Mutating a nanobody against a bacterial VWFA domain-containing protein

The target was a bacterial protein containing a von Willebrand factor type A (VWFA) domain. The site was a largely hydrophobic patch where a beta strand runs beside a helix, with acidic residues in the loop that follows the helix. All structures and binding outcomes here were computed predictions, and none was measured in an experiment.

Target sequence: MSNIPFDPSKFTAPKAKPLPVVLLLDVSGSMSGEKIRNVNDAVRDMLDTFSDTENGETEIHVAIITFGSQVALHQPLASASDIHWQDLSAGGMTPLGTALQMAKAMIEDKDVVPSRAYRPTVVLVSDGGPNDAWEKPLNAFISDGRSAKCDRLAMAIGADADEAVLGKFIEGTSNRLFYAENAKQLRDFFKFVTMSVTIRTKSQTPNNVPEASAIDIQPVTIEARQDKQNSVTQSSSTEDGGYW

Starting nanobody: QVQLVETGGGLVQAGGSLRLSCAASGRTSLITVRAWFRQAPGTEREFVALIFGKIFTLYADSVKGRFVISRDNDKNMAYLQMNSLKSEDTAIYYCGANGPNQRFQIDFDDNIEYWGQGTQVTVSS

In silico complex, binder last:
């Protein structure tokens, strides 16, 4: 029988506040091969960093929703230190609308994301365009309720990504649409997300999202893509990994 | 740790309605997903409907517009209201449930954590 003494001074200690991070990851068939492997590596590294960063005042909670053959709750919302990573597999179509509905249902549920939580960060990564009824779910996500108040980040992978849809996802935020055509650029985006979130966990005001210029890693934006392509071509250098 | 019991099955004429109930007992406060599947003789179990959290619902195309899933967390119940029933709806109906830590793919029974024993629905022509 346990004899743990009651300590009334610990009775009223405040609990750590969650900072939710929700990843919406395209795992459609076009993501097969190098793209999905690089996403797996980058997310694993991000989760490791989040786990090492946690303190007694703020906990980073991560959920992962994937959209491909089916929409899946790949990782239910949980503290980063409790997550046991399982690799993503690519296949099927791109049901973004359904994925957004699941993410909104999670974010709007006060039993899952409590009112005491800090503003969530939601990250959308895709290499194509949606194949389902997406317009109403996207409009609802960015315009109504708690999801509209989230920080929203997006990255287009390769030239076939639907930049108009991804751009709409970040509408109303100060963020630019990011881009990756190789493994390094993809890793840089996830490092950027990682640093943005970890800065918030150490801030006196975690609801305030840091300006992009305050982050040491600067991923390629859609607007800067042509300038970086021309510079790399003229210098005759190549990045490690393949080009998409 | 969660037990599910379906009720409300029976014989009904085509065009009729029936309401299935699924009572949950045990550690029910952890349930985040409630679902209905069905199986006709000689077929694989197929998805019918699910509710995730409070507001996300999904239906199989074959029942969309005719069936409505709902839940009552205070009573630990899930319901399937079945309207405009067809002979093709004849099957054993199973309820399923998942807790908050269970991964799942929408439409798949592979990730359902808890199953009921099933209730027969027979639609006569």
């Amino acid at each position: 029988m346990s004899n743990i003494p009651f300590d009334p001074s610990k009775f009223t200690a405040p609990k750590a506040k969650p900072l939710p991070v929700v990843l919406l990851l395209d795992v459609s068939g076009s993501m097969s091969g190098e793209k999905i492997r690089n996403v797996n590596d980058a997310v694993r590294d991000m989760l490791d960093t989040f786990s090492d960063t946690e303190n007694g005042e703020t906990e980073i909670h991560v959920a992962i929703i994937t959209f491909g053959s089916q929409v899946a709750l790949h990782q239910p919302l949980a503290s980063a230190s409790d997550i046991h990573w399982q690799d993503l597999s690519a296949g099927g179509m791109t049901p973004l609308g359904t994925a957004l509905q699941m993410a909104k249902a999670m974010i709007e549920d006060k039993d899952v994301v409590p009112s005491r939580a800090y503003r969530p960060t939601v990250v959308l990564v895709s290499d194509g365009g949606p194949n389902d009824a997406w317009e109403k779910p996207l409009n609802a996500f960015i315009s109504d309720g708690r999801s509209a108040k989230c920080d929203r980040l997006a990255m287009a992978i390769g030239a076939d990504a639907d930049e108009a849809v991804l751009g709409k996802f970040i509408e109303g935020t100060s963020n630019r649409l990011f881009y990756a055509e190789n493994a390094k650029q993809l890793r840089d985006f996830f490092k950027f997300v990682t640093m943005s979130v970890t800065i918030r966990t150490k801030s006196q005001t975690p609801n305030n999202v840091p300006e992009a210029s305050a982050i040491d890693i600067q991923p390629v934006t859609i607007e800067a893509r042509q300038d970086k392509q021309n510079s790399v071509t003229q210098s005759s250098s190549t990045e490690d990994g393949g080009y998409w | 740790q969660v037990q599910l019991v379906e009720t409300g099955g029976g014989l009904v004429q085509a065009g009729g309605s029936l309401r299935l109930s699924c009572a949950a007992s045990g550690r029910t406060s952890l349930i985040t997903v409630r679902a209905w599947f069905r199986q006709a003789p000689g077929t694989e179990r197929e998805f019918v409907a699910l509710i995730f959290g409070k507001i996300f619902t999904l239906y199989a195309d074959s029942v969309k517009g005719r069936f409505v899933i709902s839940r009552d967390n205070d009573k630990n119940m899930a319901y399937l209201q079945m309207n405009s029933l067809k002979s093709e709806d004849t099957a054993i109906y199973y309820c399923g449930a998942n807790g908050p830590n269970q991964r799942f793919q929408i439409d798949f029974d592979d990730n359902i954590e808890y199953w009921g024993q099933g209730t027969q629905v027979t639609v006569s022509s």

Numbering is sequential along each chain and follows no antibody scheme. In the starting model, the nanobody's CDR3 lay along target strand V71 to H74, while its CDR2 covered the helix face from target T98 to M106 and reached target D109 and D111. Each variant was made from the best design so far, called the parent sequence, and compared with it.

The first mutation was D107W in CDR3, at an aspartate that only grazed target Q70. The variant came out behind in the prediction. The tryptophan found no lasting contact with the target, so this polar edge of the site probably offered nowhere to bury a large ring.

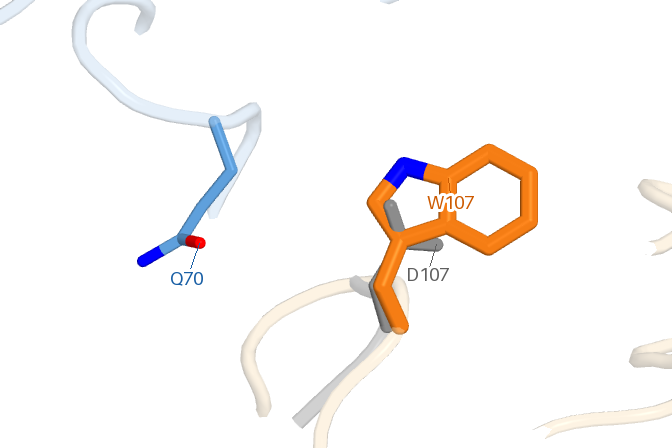
D107W near target Q70, with the old side chain in gray, the new one in orange and target residues in blue. Here and below, any dashes link polar atoms that lie close in one sampled model; only those that persist from model to model count as bonds in the text.

Q105D replaced a CDR3 glutamine that rested against A72 in the target strand. It was predicted to be damaging. The aspartate lay against target Q70 instead and hydrogen bonded to it. A likely reading is that this bond, which has to compete with water, did not repay the lost packing on the strand.

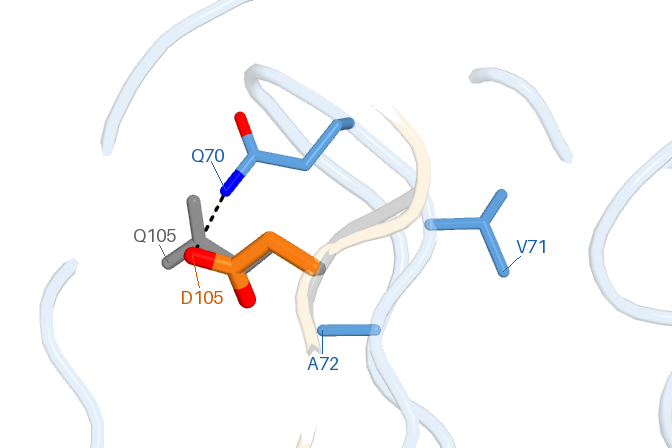
Q105D beside target Q70, V71 and A72.

F104K put a flexible, charged side chain in the middle of CDR3. The phenylalanine had paired its backbone with that of target L73 and packed against target L73 and M102. This variant came out far behind in the prediction, and the nanobody could not be placed reliably on the target. Lysine can make the same backbone bond, which suggests that the ring's fit to the hydrophobic surface was what mattered.

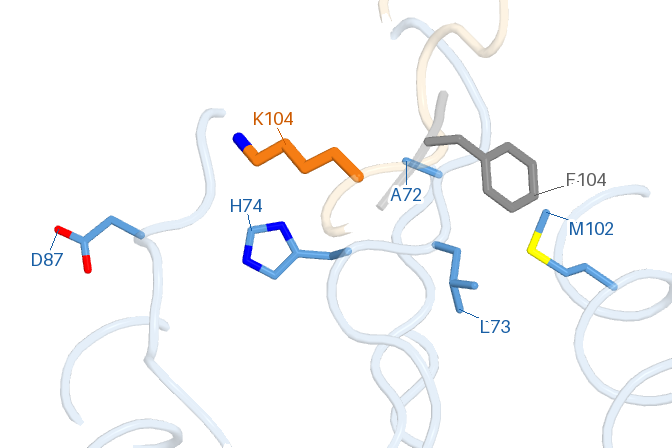
F104K laid onto the parent's pose, with target A72, L73, H74 and M102.

In CDR2, K54P removed a lysine that leaned on target D109 and formed salt bridges with target D109 and D111. The prediction put it behind the parent sequence. No dependable binding mode emerged. Losing the positive charge opposite the acidic loop is a plausible cause, although proline may also have strained the backbone here.

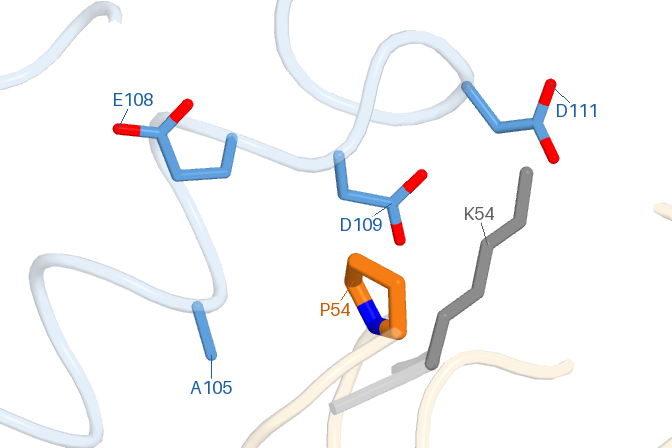
K54P with target A105, E108, D109 and D111.

F56N exchanged a CDR2 ring lying across target T98, Q101 and M102 for a small amide. The mutation was predicted to be severely damaging, and the arrangement of the complex became uncertain. Asparagine was presumably too small or too polar to cover that stretch of helix.

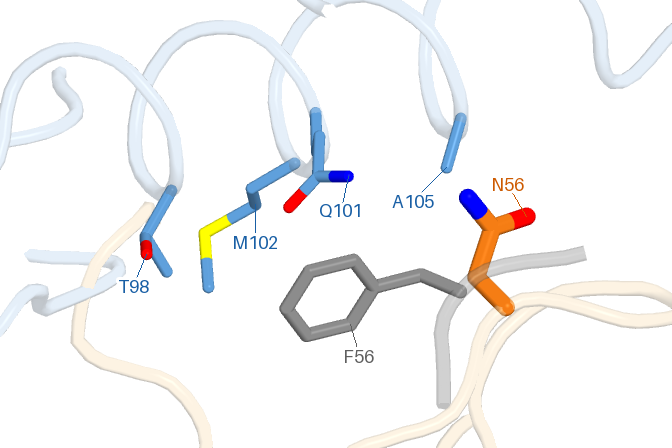
F56N laid onto the parent's pose, with target T98, Q101, M102 and A105.

F108V shrank a CDR3 phenylalanine that just brushed target Q70. It was predicted to be tolerated, finishing about level with the parent sequence, and was not carried forward. Valine made the same faint contact, so the ring seems to have contributed little to the interface.

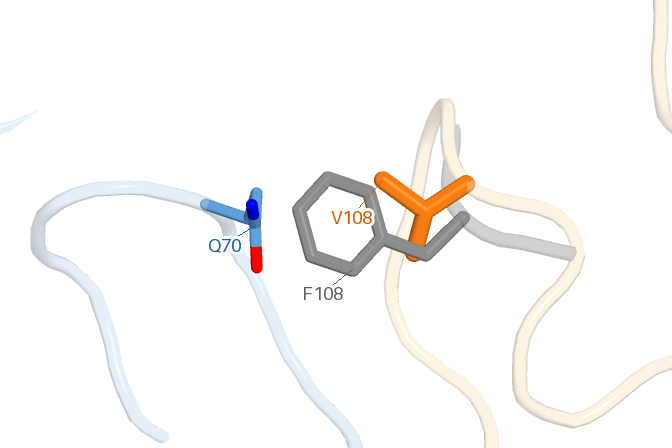
F108V next to target Q70.

R103T shortened a CDR3 arginine that lay against target H74 and Q86, hydrogen bonding to Q86 and to the backbone of H74. The variant fell behind in the prediction. Threonine still touched target H74, but the hydrogen bonds and the contact with Q86 were gone, probably because it lacked the reach.

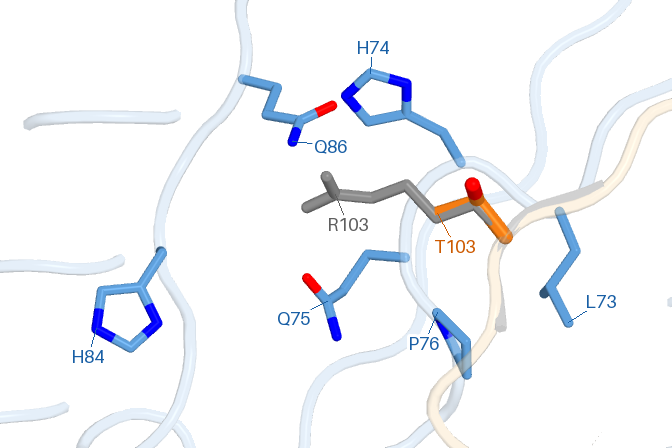
R103T among target L73, H74, P76, H84 and Q86.

N101W added bulk to CDR3 at an asparagine in marginal contact with target P76. This was predicted to be highly damaging. With no trustworthy model of the complex, the contacts do not explain the size of the loss. The tryptophan may have been crowded, or the asparagine may have helped shape the loop.

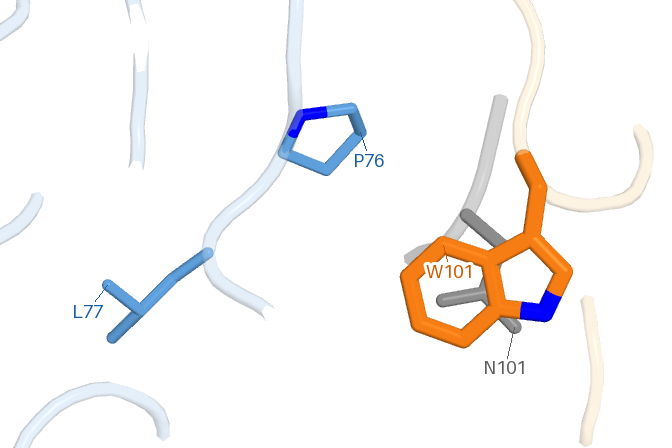
N101W near target P76 and L77.

G53P swapped the most flexible residue for the most constrained, at a CDR2 glycine that scarcely reached target D109. The variant came out far ahead in the prediction and became the parent sequence. The proline nestled against target A105, M106, D109 and V112, where the helix gives way to the loop. Its ring likely filled a mostly nonpolar hollow that glycine had left empty, and it may also have stiffened CDR2. That apparently outweighed losses elsewhere, as nanobody F52 let go of target A105 and nanobody I106 lost its backbone hydrogen bond to target V71.

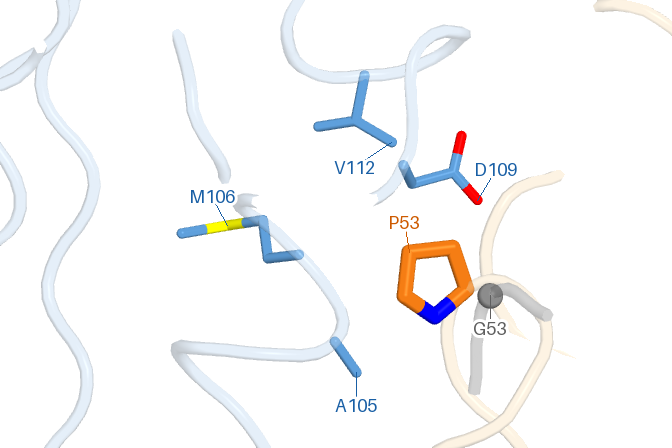
G53P with target A105, M106, D109 and V112.

With G53P in place, T32F changed a CDR1 threonine that had no consistent contact with the target. In the prediction it landed far behind, with no well-defined pose. The contacts offer no explanation, though a bulky ring could have disturbed the neighboring binding loops.

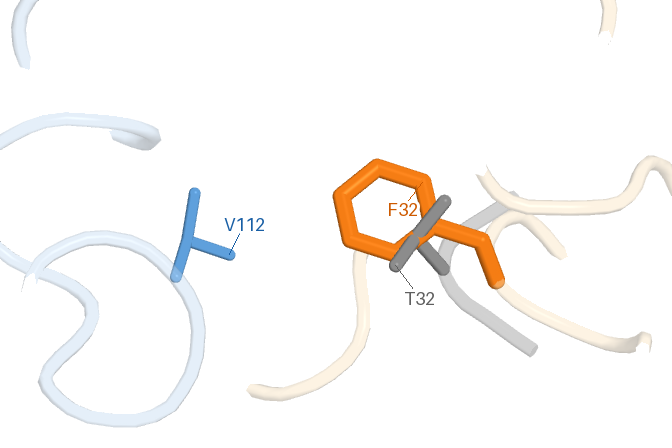
T32F shown with target V112.

P100L replaced a CDR3 proline that lightly touched target P76 and L77. It was predicted to be strongly damaging. The leucine packed against target L73, A105 and M106, and the nanobody shifted on the site. Nanobody T32 gained a hydrogen bond to target D109, while nanobody F52 and F56 picked up target Q101 and P137, respectively. However, nanobody F52 lost target L73 and M106, and nanobody P53 also lost M106. The leucine seems to have competed for a surface that CDR2 already covered well, which shows why new contacts must be weighed against those they displace.

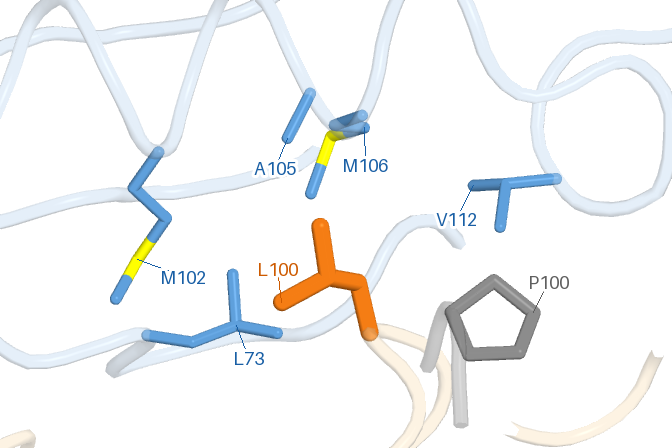
P100L with the parent laid onto the variant's pose, showing target L73, M102, A105, M106 and V112.

F56G removed the CDR2 side chain covering target T98, Q101 and M102 altogether. The variant trailed far behind in the prediction and had no reliable placement. Glycine may have loosened the loop, but since asparagine also fared badly here, the simpler inference is that the ring's packing on the helix was needed.

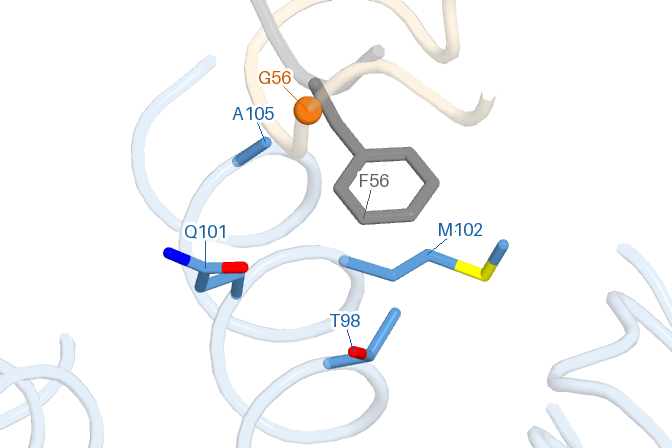
F56G laid onto the parent's pose, with target T98, Q101, M102 and A105.

L58F enlarged a CDR2 leucine that skimmed target V71 and T98. The mutation was predicted to be advantageous and joined G53P in the parent sequence. The phenylalanine settled against target T98. Nearby, nanobody Q105 gained contact with target Q70, and nanobody I106 recovered its backbone hydrogen bond to target V71. The larger ring probably closed a small gap and helped seat CDR3 along the strand.

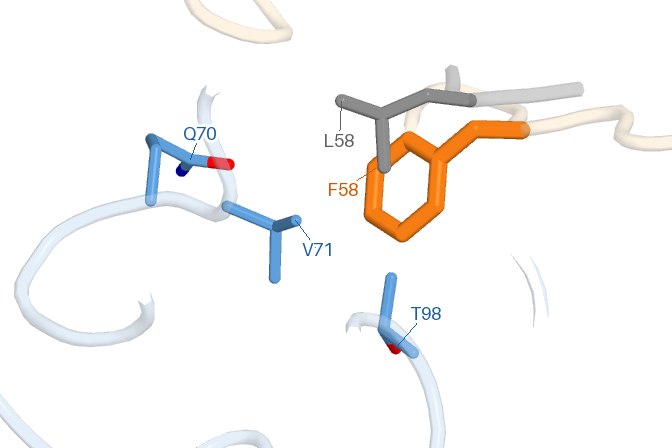
L58F beside target Q70, V71 and T98.

R103K kept the positive charge of the CDR3 arginine, which in this parent sequence packed against and hydrogen bonded to target H74 and Q86, including the H74 backbone. It came out far behind in the prediction, leaving the binding mode unresolved. Together with R103T, this suggests that the site relied on arginine's reach and its flat, hydrogen-bonding guanidinium group, and that charge alone was not enough.

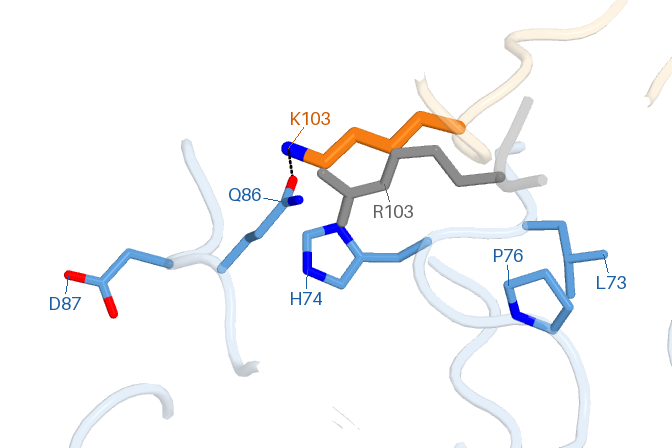
R103K among target L73, H74, P76, Q86 and D87.

I106L moved the side-chain branch of a CDR3 residue that sat against target V71 and M102 and paired its backbone with V71. The change was predicted to be very damaging. No convincing pose remained to show why. Beta-branched residues favor extended backbones, so isoleucine may have supported the strand pairing as well as fitting the surface better.

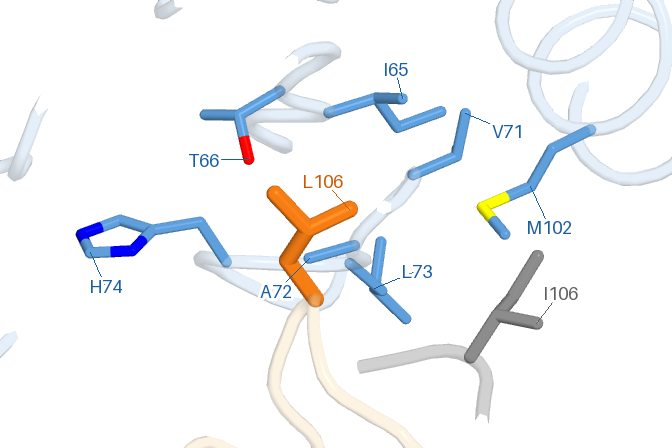
I106L laid onto the parent's pose, with target V71, A72, L73 and M102.

The best design overall was G53P/L58F, which came out far ahead of the starting nanobody in the prediction and had a confidently modelled interface. In that model, nanobody D107 also rested against target Q70 and hydrogen bonded to it.

Final nanobody: QVQLVETGGGLVQAGGSLRLSCAASGRTSLITVRAWFRQAPGTEREFVALIFPKIFTFYADSVKGRFVISRDNDKNMAYLQMNSLKSEDTAIYYCGANGPNQRFQIDFDDNIEYWGQGTQVTVSS

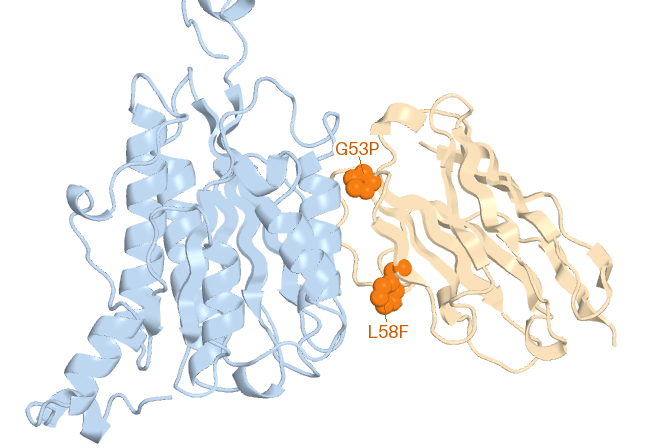
The whole final complex, with the target in pale blue, the nanobody in pale orange and the G53P/L58F side chains as orange spheres.

For this target, the predictions favored a binder that pairs its backbone with target V71 and L73 while covering the neighboring M102 with hydrophobic side chains. In CDR3 that meant an aromatic F104 and a beta-branched I106, supported by R103 reaching target H74 and Q86 and by polar Q105 and D107 near target Q70. In CDR2 they favored the rings of F52, F56 and F58 along the helix, I55 against target A105, a compact P53 at the helix end and a positive K54 facing target D109 and D111. Nanobody F52 and I55 were never mutated, so their roles rest on modelled contacts alone.

The predictions disfavored replacing nanobody F56 or F104 with small or polar residues, and even conservative swaps at nanobody R103 and I106, whereas F108 tolerated valine. They also disfavored bulkier residues at peripheral nanobody positions 32, 100, 101 and 107. Added nonpolar volume was favored at nanobody positions 53 and 58, where it extended the existing CDR2 packing along the helix.